# Mutating a nanobody against human FAM136A

The target is the human protein FAM136A.

Target sequence: AELQQLRVQEAVESMVKSLERENIRKMQGLMFRCSASCCEDSQASMKQVHQCIERCHVPLAQAQALVTSELEKFQDRLARCTMHCNDKAKDSIDAGSKELQVKQQLDSCVTKCVDDHMHLIPTMTKKMKEALLSIGK

Starting nanobody, numbered sequentially along the chain: DVQLVESGGGLVQAGGSLRLSCAASGFTLNFYSMYWGRQAPGKGREWVSGIKKFSGTTAYASSVKGRFTISRDNAKNTLYLQMNNLKPEDTALYYCARGGFFSGDGEFDYWGQGTQVTVSS

Predicted complex (target, then binder):
Amino acid sequence: AELQQLRVQEAVESMVKSLERENIRKMQGLMFRCSASCCEDSQASMKQVHQCIERCHVPLAQAQALVTSELEKFQDRLARCTMHCNDKAKDSIDAGSKELQVKQQLDSCVTKCVDDHMHLIPTMTKKMKEALLSIGK
Amino acid sequence: DVQLVESGGGLVQAGGSLRLSCAASGFTLNFYSMYWGRQAPGKGREWVSGIKKFSGTTAYASSVKGRFTISRDNAKNTLYLQMNNLKPEDTALYYCARGGFFSGDGEFDYWGQGTQVTVSS
């Protein structure tokens, strides 16, 4: 379980770094340039400048929320898969199976859950990059 | 190695405030749901508050809702519990806990030693 946890964590971290480097960082730069422009209007009130800056932050906030939502969905699907593995292990113990056999079955079940979900990461990454580009229009 | 080290406890008068910190090492805080629990003398452990991985959605026990605020600073890898309007019944050992990576909410795989909070009248 710890090995599979590490595999997933490393893959997700790699995906997040890619999204940050290729998409989020550009949006952050746009946010700062937009905010700087808000400060250049000598006719604006303090309230107007503040509101202008708040609007500049919206696209980045939306992008961060998108990435967060997709990560939670992915983790929740994986968690449901591994919870099913735990339920099957409990059923086997209740039916009198040996602890070593149950542990091996549980490990195999969790490994399959992880493998199946790891194969989804490239597609998930592509969808997120497309959605992030839509926000940054 | 996973470690959770709590600090910020102490003696405070009723109505006062404290901020607890939980320094995490050996893992990235944002990837795990994190929790605060407490144990008063002679009582079992009580769940106090939680903050969900990634989204940072918070939840609170009814006894502390409106008075306590859980937060995290991912850059410092530190979890916080801001405790306001403290009452004598809040006296307890407060500990932080990490949720399991594959587990549902409320299941823990690591917890700290705790920091004592004592509220006098």

All structures and binding outcomes described here are computed predictions, and none comes from a measurement.

## Round 1: K53→R

In the nanobody's CDR2 loop, K53 rests against Q75 of the target, and the mutation K53→R lengthens it while keeping its positive charge. The modelled interaction is essentially unchanged, so the starting design is retained.

R53 still touches Q75 and adds a salt bridge to target D76. The new ion pair brings no evident benefit here, perhaps because its attraction is offset by the cost of taking charged groups out of water.

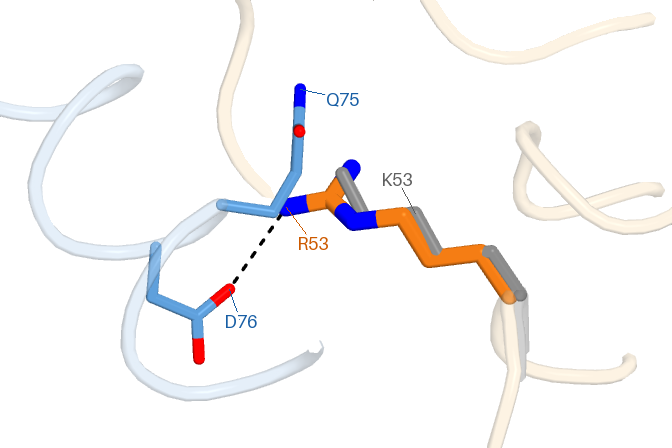
K53→R beside target Q75 and D76, with the old side chain in gray, the new one in orange and target residues in blue. Only one of the repeated predictions is pictured each time, with dashes for its possible hydrogen bonds; the text goes by what most predictions agree on, which may be fewer bonds.

## Round 2: F31→L

The ring of F31, in CDR1, lies against Q9, V12 and E13 on a target helix. F31→L substitutes a smaller, non-aromatic hydrophobic side chain. This weakens the modelled interaction, and F31 stays.

The mutant cannot be placed reliably on the target, so its contacts are unknown. A plausible inference is that leucine cannot cover this stretch of helix as a broad, flat ring does.

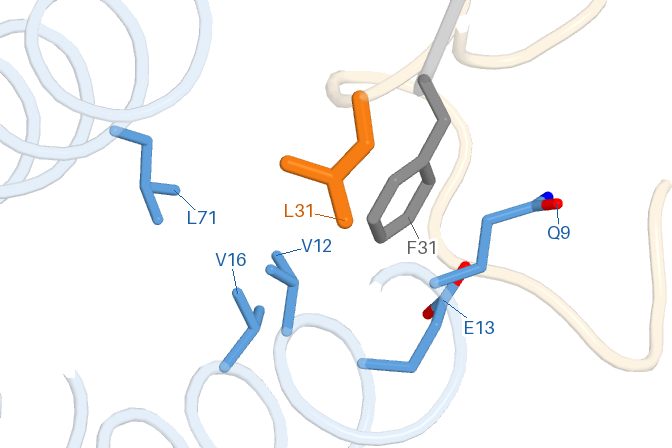
F31→L with target Q9, V12, E13, V16 and L71.

## Round 3: Y32→F

The neighbouring CDR1 residue, Y32, forms hydrogen bonds with target Q5 and Q9, and Y32→F removes only its hydroxyl group. The modelled interaction gets stronger, making this the best design so far.

F32 leans on Q5 without those hydrogen bonds. Salt bridges also appear in CDR2, joining binder K52 to target E72 and binder K53 to target D76. Losing the hydroxyl may let the nanobody settle in a way that suits these charged pairs, so part of the benefit may arise away from the mutation.

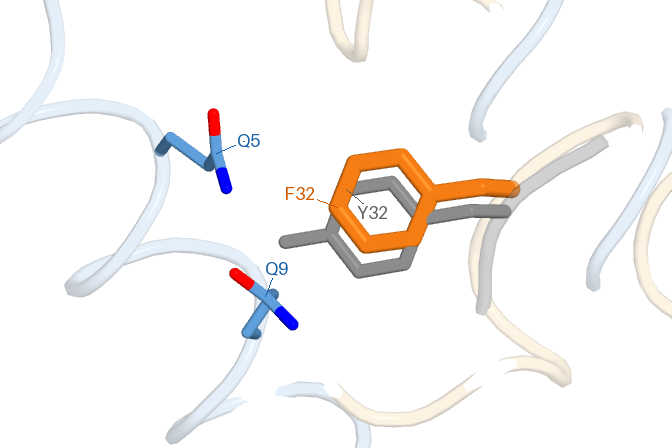
Y32→F next to target Q5 and Q9.

## Round 4: S103→V

In CDR3, S103 only grazes target A79 and M83. S103→V exchanges its small polar side chain for a branched hydrophobic one. The strength of the modelled interaction stays about level, and the mutation is set aside.

V103 remains at the fringe of A79, M83 and N86, while binder F54 picks up contact with target E72. The valine probably buries too little surface to matter.

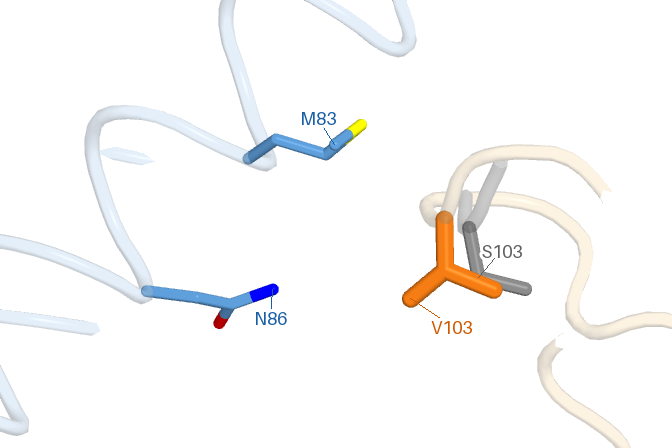
S103→V near target M83 and N86.

## Round 5: K53→R

In the best design so far, which carries F32, binder K53 touches target Q75 and forms a salt bridge with D76. K53→R is now made in this background. The result is a stronger modelled interaction, and R53 is carried forward.

Arginine keeps the same partners, and binder F54 gains contact with target E72. Since the same mutation is neutral in round 1, its value appears to depend on F32, which may position CDR2 to make better use of the broad guanidinium group.

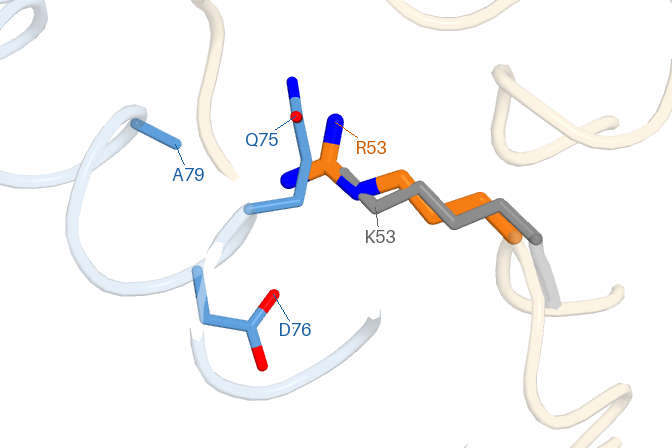
K53→R with target Q75, D76 and A79.

## Round 6: F101→Q

F101 of CDR3 sits among target Q5, V8, Q9 and Q75, with a backbone hydrogen bond to Q75. F101→Q replaces its ring with a polar amide. The modelled interaction becomes far weaker, and the mutation is discarded.

No dependable bound arrangement emerges. Although glutamine could in principle form hydrogen bonds with the surrounding glutamines, the site seems to need a ring that covers V8 and spans both helical stretches.

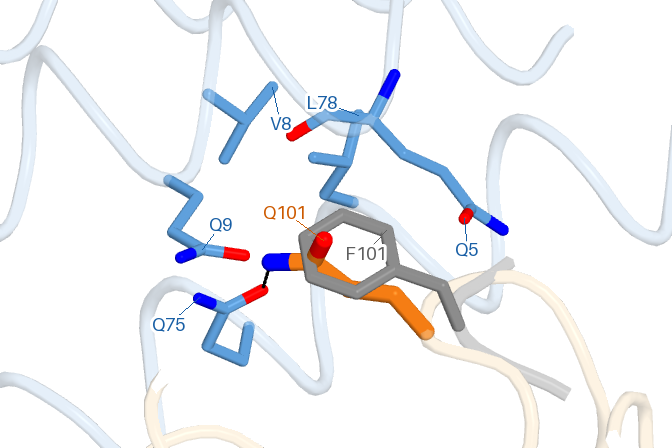
F101→Q among target Q5, V8, Q9, Q75 and L78.

## Round 7: G104→Y

G104, also in CDR3, makes only glancing contact with target M83, and G104→Y gives it a large aromatic side chain. There is little change in the modelled interaction, so glycine remains.

Y104 reaches target D76, R80 and M83 and forms a hydrogen bond with R80, but binder F54 loses contact with target E72. The cost of accommodating the ring may cancel what it adds locally.

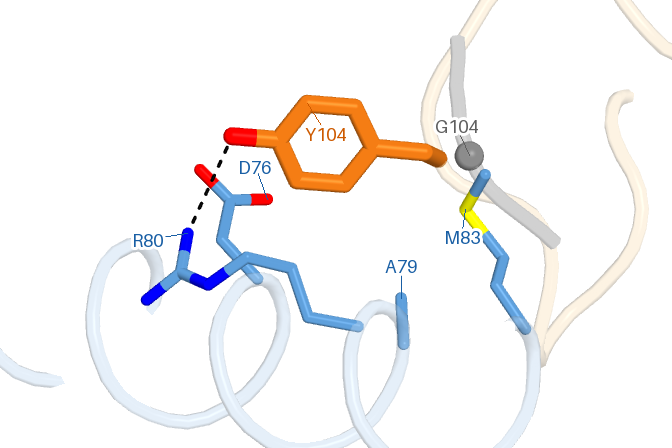
G104→Y with target D76, A79, R80 and M83.

## Round 8: F31→T

F31→T puts a short, partly polar side chain in place of the CDR1 ring that covers target Q9, V12 and E13. A much weaker modelled interaction follows, and F31 is kept.

The prediction gives no trustworthy placement for this mutant. Threonine costs more than leucine does in round 2, which fits a need for broad hydrophobic coverage, although the two mutations are made in different backgrounds.

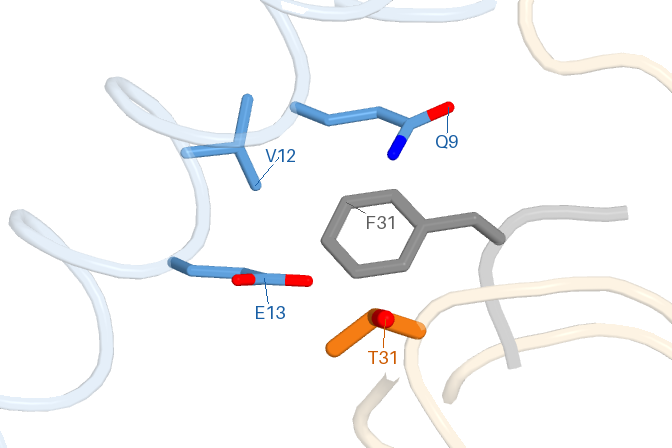
F31→T beside target Q9, V12 and E13.

## Round 9: G104→A

G104→A adds a methyl group where the binder's glycine just brushes target M83. The modelled interaction is about as strong as before, and the mutation is not adopted.

A104 makes fuller contact with M83, while binder F54 loses its contact with target E72 and binder F102 with target A1. A methyl group may simply add too little to shift the balance.

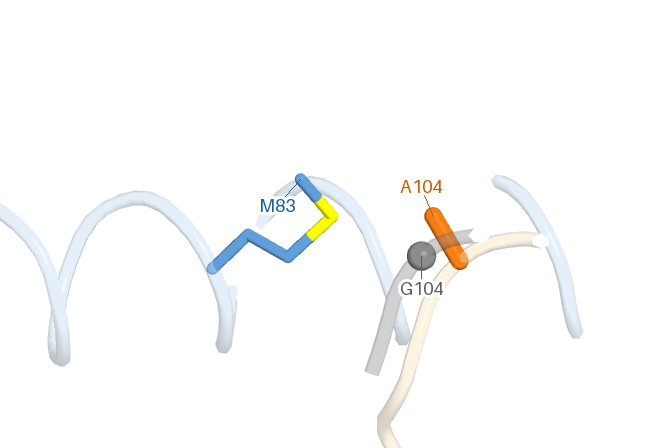
G104→A next to target M83.

## Round 10: F54→I

In CDR2, F54 lies across target L71, E72 and Q75. F54→I keeps the position hydrophobic but introduces a side chain that branches at the β carbon, next to the backbone. The modelled interaction weakens sharply, so F54 stays.

The mutant's position on the target is too uncertain for contacts to be assigned. Branching so close to the backbone may disturb the loop or fit poorly against the helix.

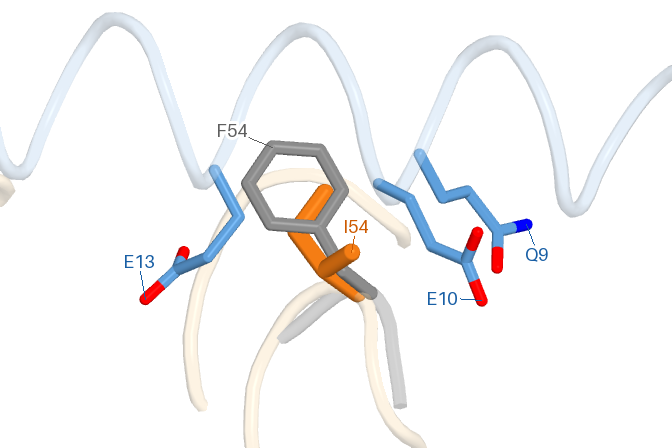
F54→I, with the old binder laid onto the new pose and target Q9, E10 and E13 drawn.

## Round 11: F32→T

Binder F32 rests on target Q5, and F32→T trades its ring for a small hydroxyl-bearing side chain. This leaves the modelled interaction far weaker, and F32 is retained.

No reliable complex is predicted. Both tyrosine and phenylalanine support a defined interface, which suggests that the ring matters, whether for covering Q5 or for holding the nearby loops in shape.

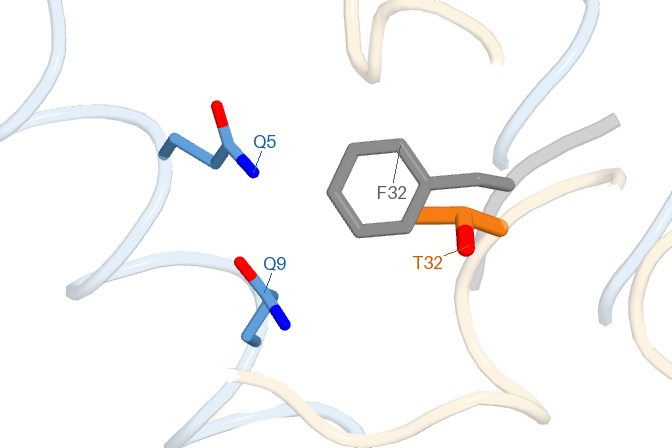
F32→T with target Q5 and Q9.

## Round 12: F54→L

F54→L replaces the CDR2 ring that touches target L71, E72 and Q75 with a side chain that branches one carbon farther out than isoleucine. The modelled interaction holds roughly steady, and the best design so far keeps F54.

L54 preserves contact with L71 and E72 but not Q75. In CDR1, F31 trades target Q9 for V16 and gains a backbone hydrogen bond to Q75, while F32 reaches Q9. Binder K52 and F102 lose their packing against target E72 and A1, respectively. An aromatic ring thus seems dispensable at position 54, and the contrast with isoleucine points to shape.

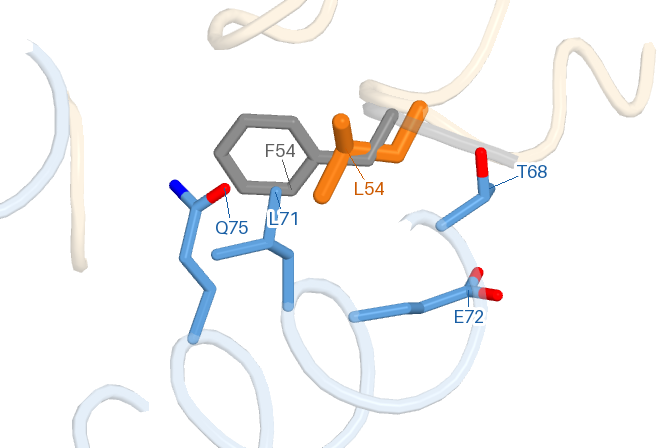
F54→L beside target T68, L71, E72 and Q75.

## Round 13: F54→G

F54→G removes altogether the binder side chain that meets target L71, E72 and Q75. The modelled interaction gets weaker, and the mutation is dropped.

The nanobody shifts on the target, leaving G54 in faint contact with T68. Binder F31 moves from target Q9, V12 and E13 to V16, Q64 and V67, suggesting that a suitable side chain at 54 helps hold the interface in register. Glycine costs less than isoleucine, so an ill-fitting side chain may be more disruptive than an absent one.

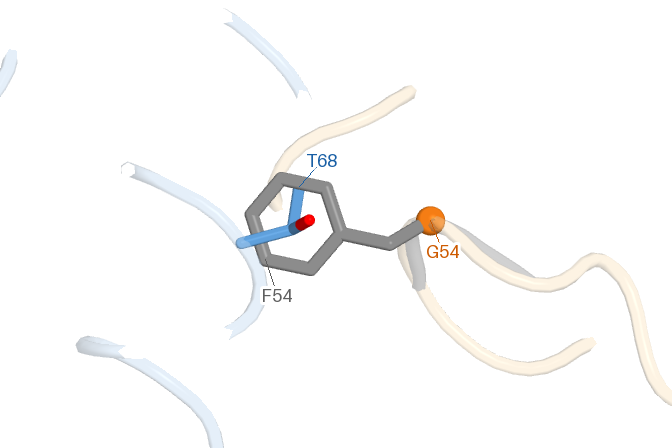
F54→G near target T68, with the old binder laid onto the new pose.

## Round 14: S55→N

S55 in CDR2 forms a hydrogen bond with target E72, and S55→N swaps its hydroxyl for a longer amide. The modelled interaction loses strength, so serine stays.

N55 touches E72 without the hydrogen bond, and binder F102 loses contact with target A1. Serine probably holds its donor at a distance from the carboxylate that asparagine cannot match.

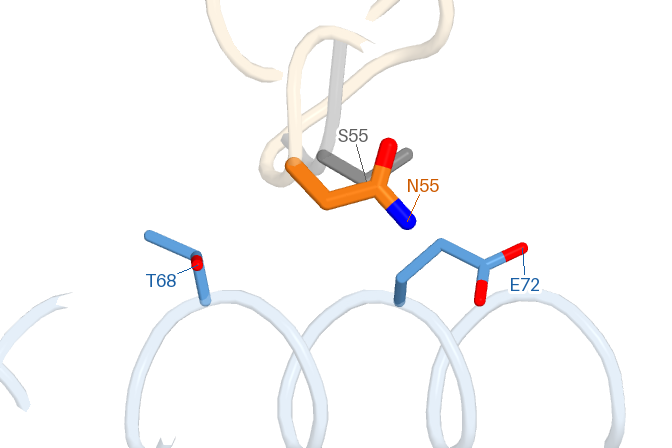
S55→N with target T68 and E72.

## Round 15: R53→L

Binder R53 lies along target Q75 and pairs with the negative charge of D76. R53→L substitutes a shorter, uncharged hydrocarbon side chain. The modelled interaction is greatly weakened, and R53 is kept.

The mutant has no well-defined position on the target. Leucine cannot form the salt bridge available to lysine or arginine, which is a likely cause of the loss.

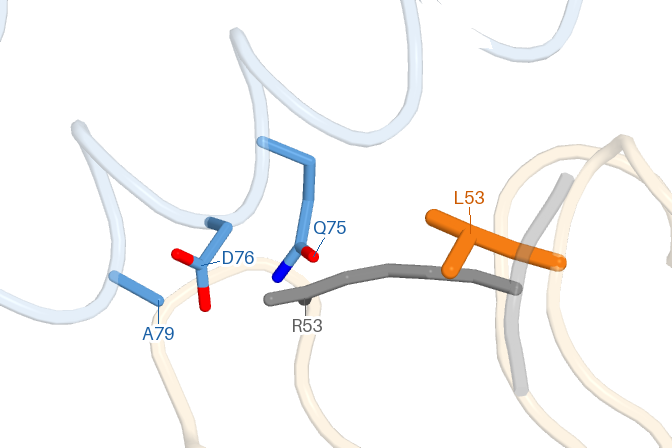
R53→L beside target Q75, D76 and A79.

## Round 16: R53→N

R53→N places a neutral polar group at the same binder position, where arginine touches target Q75 and forms the salt bridge to D76. Here too the modelled interaction becomes much weaker, and arginine remains.

The predicted complex is too uncertain to interpret. Taken with the leucine result, this suggests that polarity alone is insufficient and that the position needs positive charge, long reach or both.

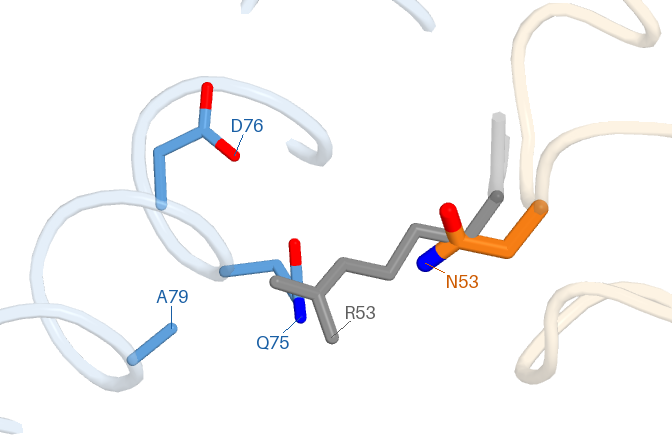
R53→N with target Q75, D76 and A79.

## Round 17: G104→I

G104→I introduces a branched hydrophobic side chain where the CDR3 glycine skims target M83. The modelled interaction strengthens, and the mutation is kept.

I104 nestles against target A79, R80 and M83, while binder F102 gives up contact with target A1. Isoleucine plausibly suits the nonpolar surface formed by alanine, methionine and the hydrocarbon stem of arginine. It covers more of the helix than A104 does and, unlike A104 or Y104, is accompanied by no evident loss at binder F54, though the contacts alone do not establish why it fares better.

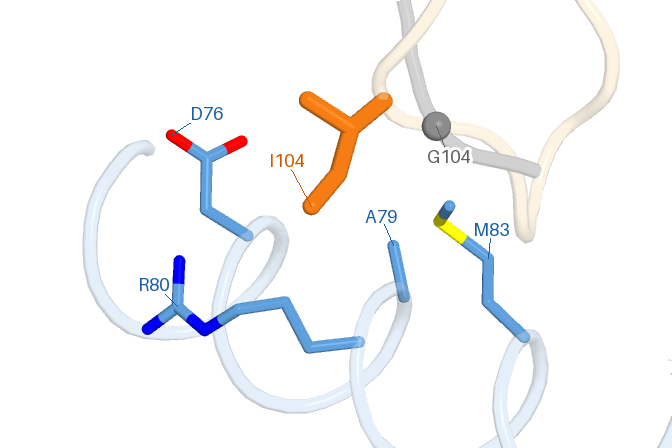
G104→I among target D76, A79, R80 and M83.

## The final design

The best design overall combines Y32→F, K53→R and G104→I. Its modelled interaction is far stronger than that of the starting nanobody, although the interface is predicted with only moderate confidence.

Final sequence: DVQLVESGGGLVQAGGSLRLSCAASGFTLNFFSMYWGRQAPGKGREWVSGIKRFSGTTAYASSVKGRFTISRDNAKNTLYLQMNNLKPEDTALYYCARGGFFSIDGEFDYWGQGTQVTVSS

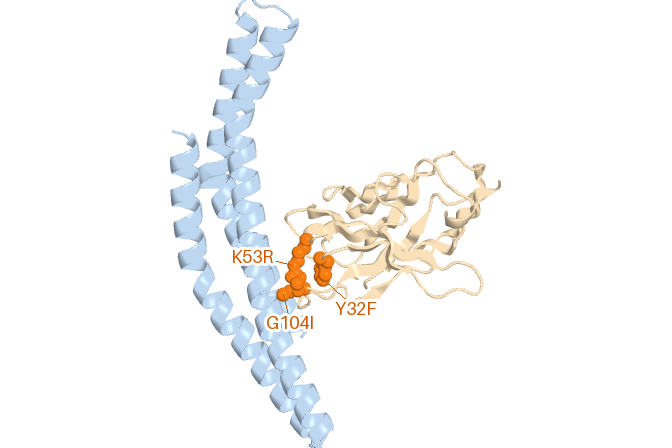
The whole final complex, with the target in pale blue, the binder in pale orange and the side chains that differ from the start as orange spheres.

## What the predictions favor

Against the target helix running from Q4 to E13, the predictions favor aromatic side chains. Binder F31 covers Q9, V12 and E13, and F101 links Q5, V8 and Q9 to Q75. Position 32 does best with a ring lacking the hydroxyl, even though it is not among the main final contacts. Binder F102 touches target Q4, Q5, L78, T82 and V114, but its importance is untested by mutation.

Along the target surface from L71 to D76, the predictions favor a CDR2 that complements the acidic residues. Binder K52 and R53 form salt bridges with D76, with arginine preferred at 53 once F32 is present, and the short S55 forms a hydrogen bond with E72. Position 54 accepts phenylalanine or leucine against L71. In CDR3, isoleucine at 104 is favored against target A79, R80 and M83, whereas alanine or tyrosine there, or valine at 103, offers no clear gain.

The changes to avoid, on these predictions, are replacing the rings at 31, 32 or 101 with smaller side chains, making 53 short and neutral, putting isoleucine or glycine at 54, and lengthening S55 to asparagine.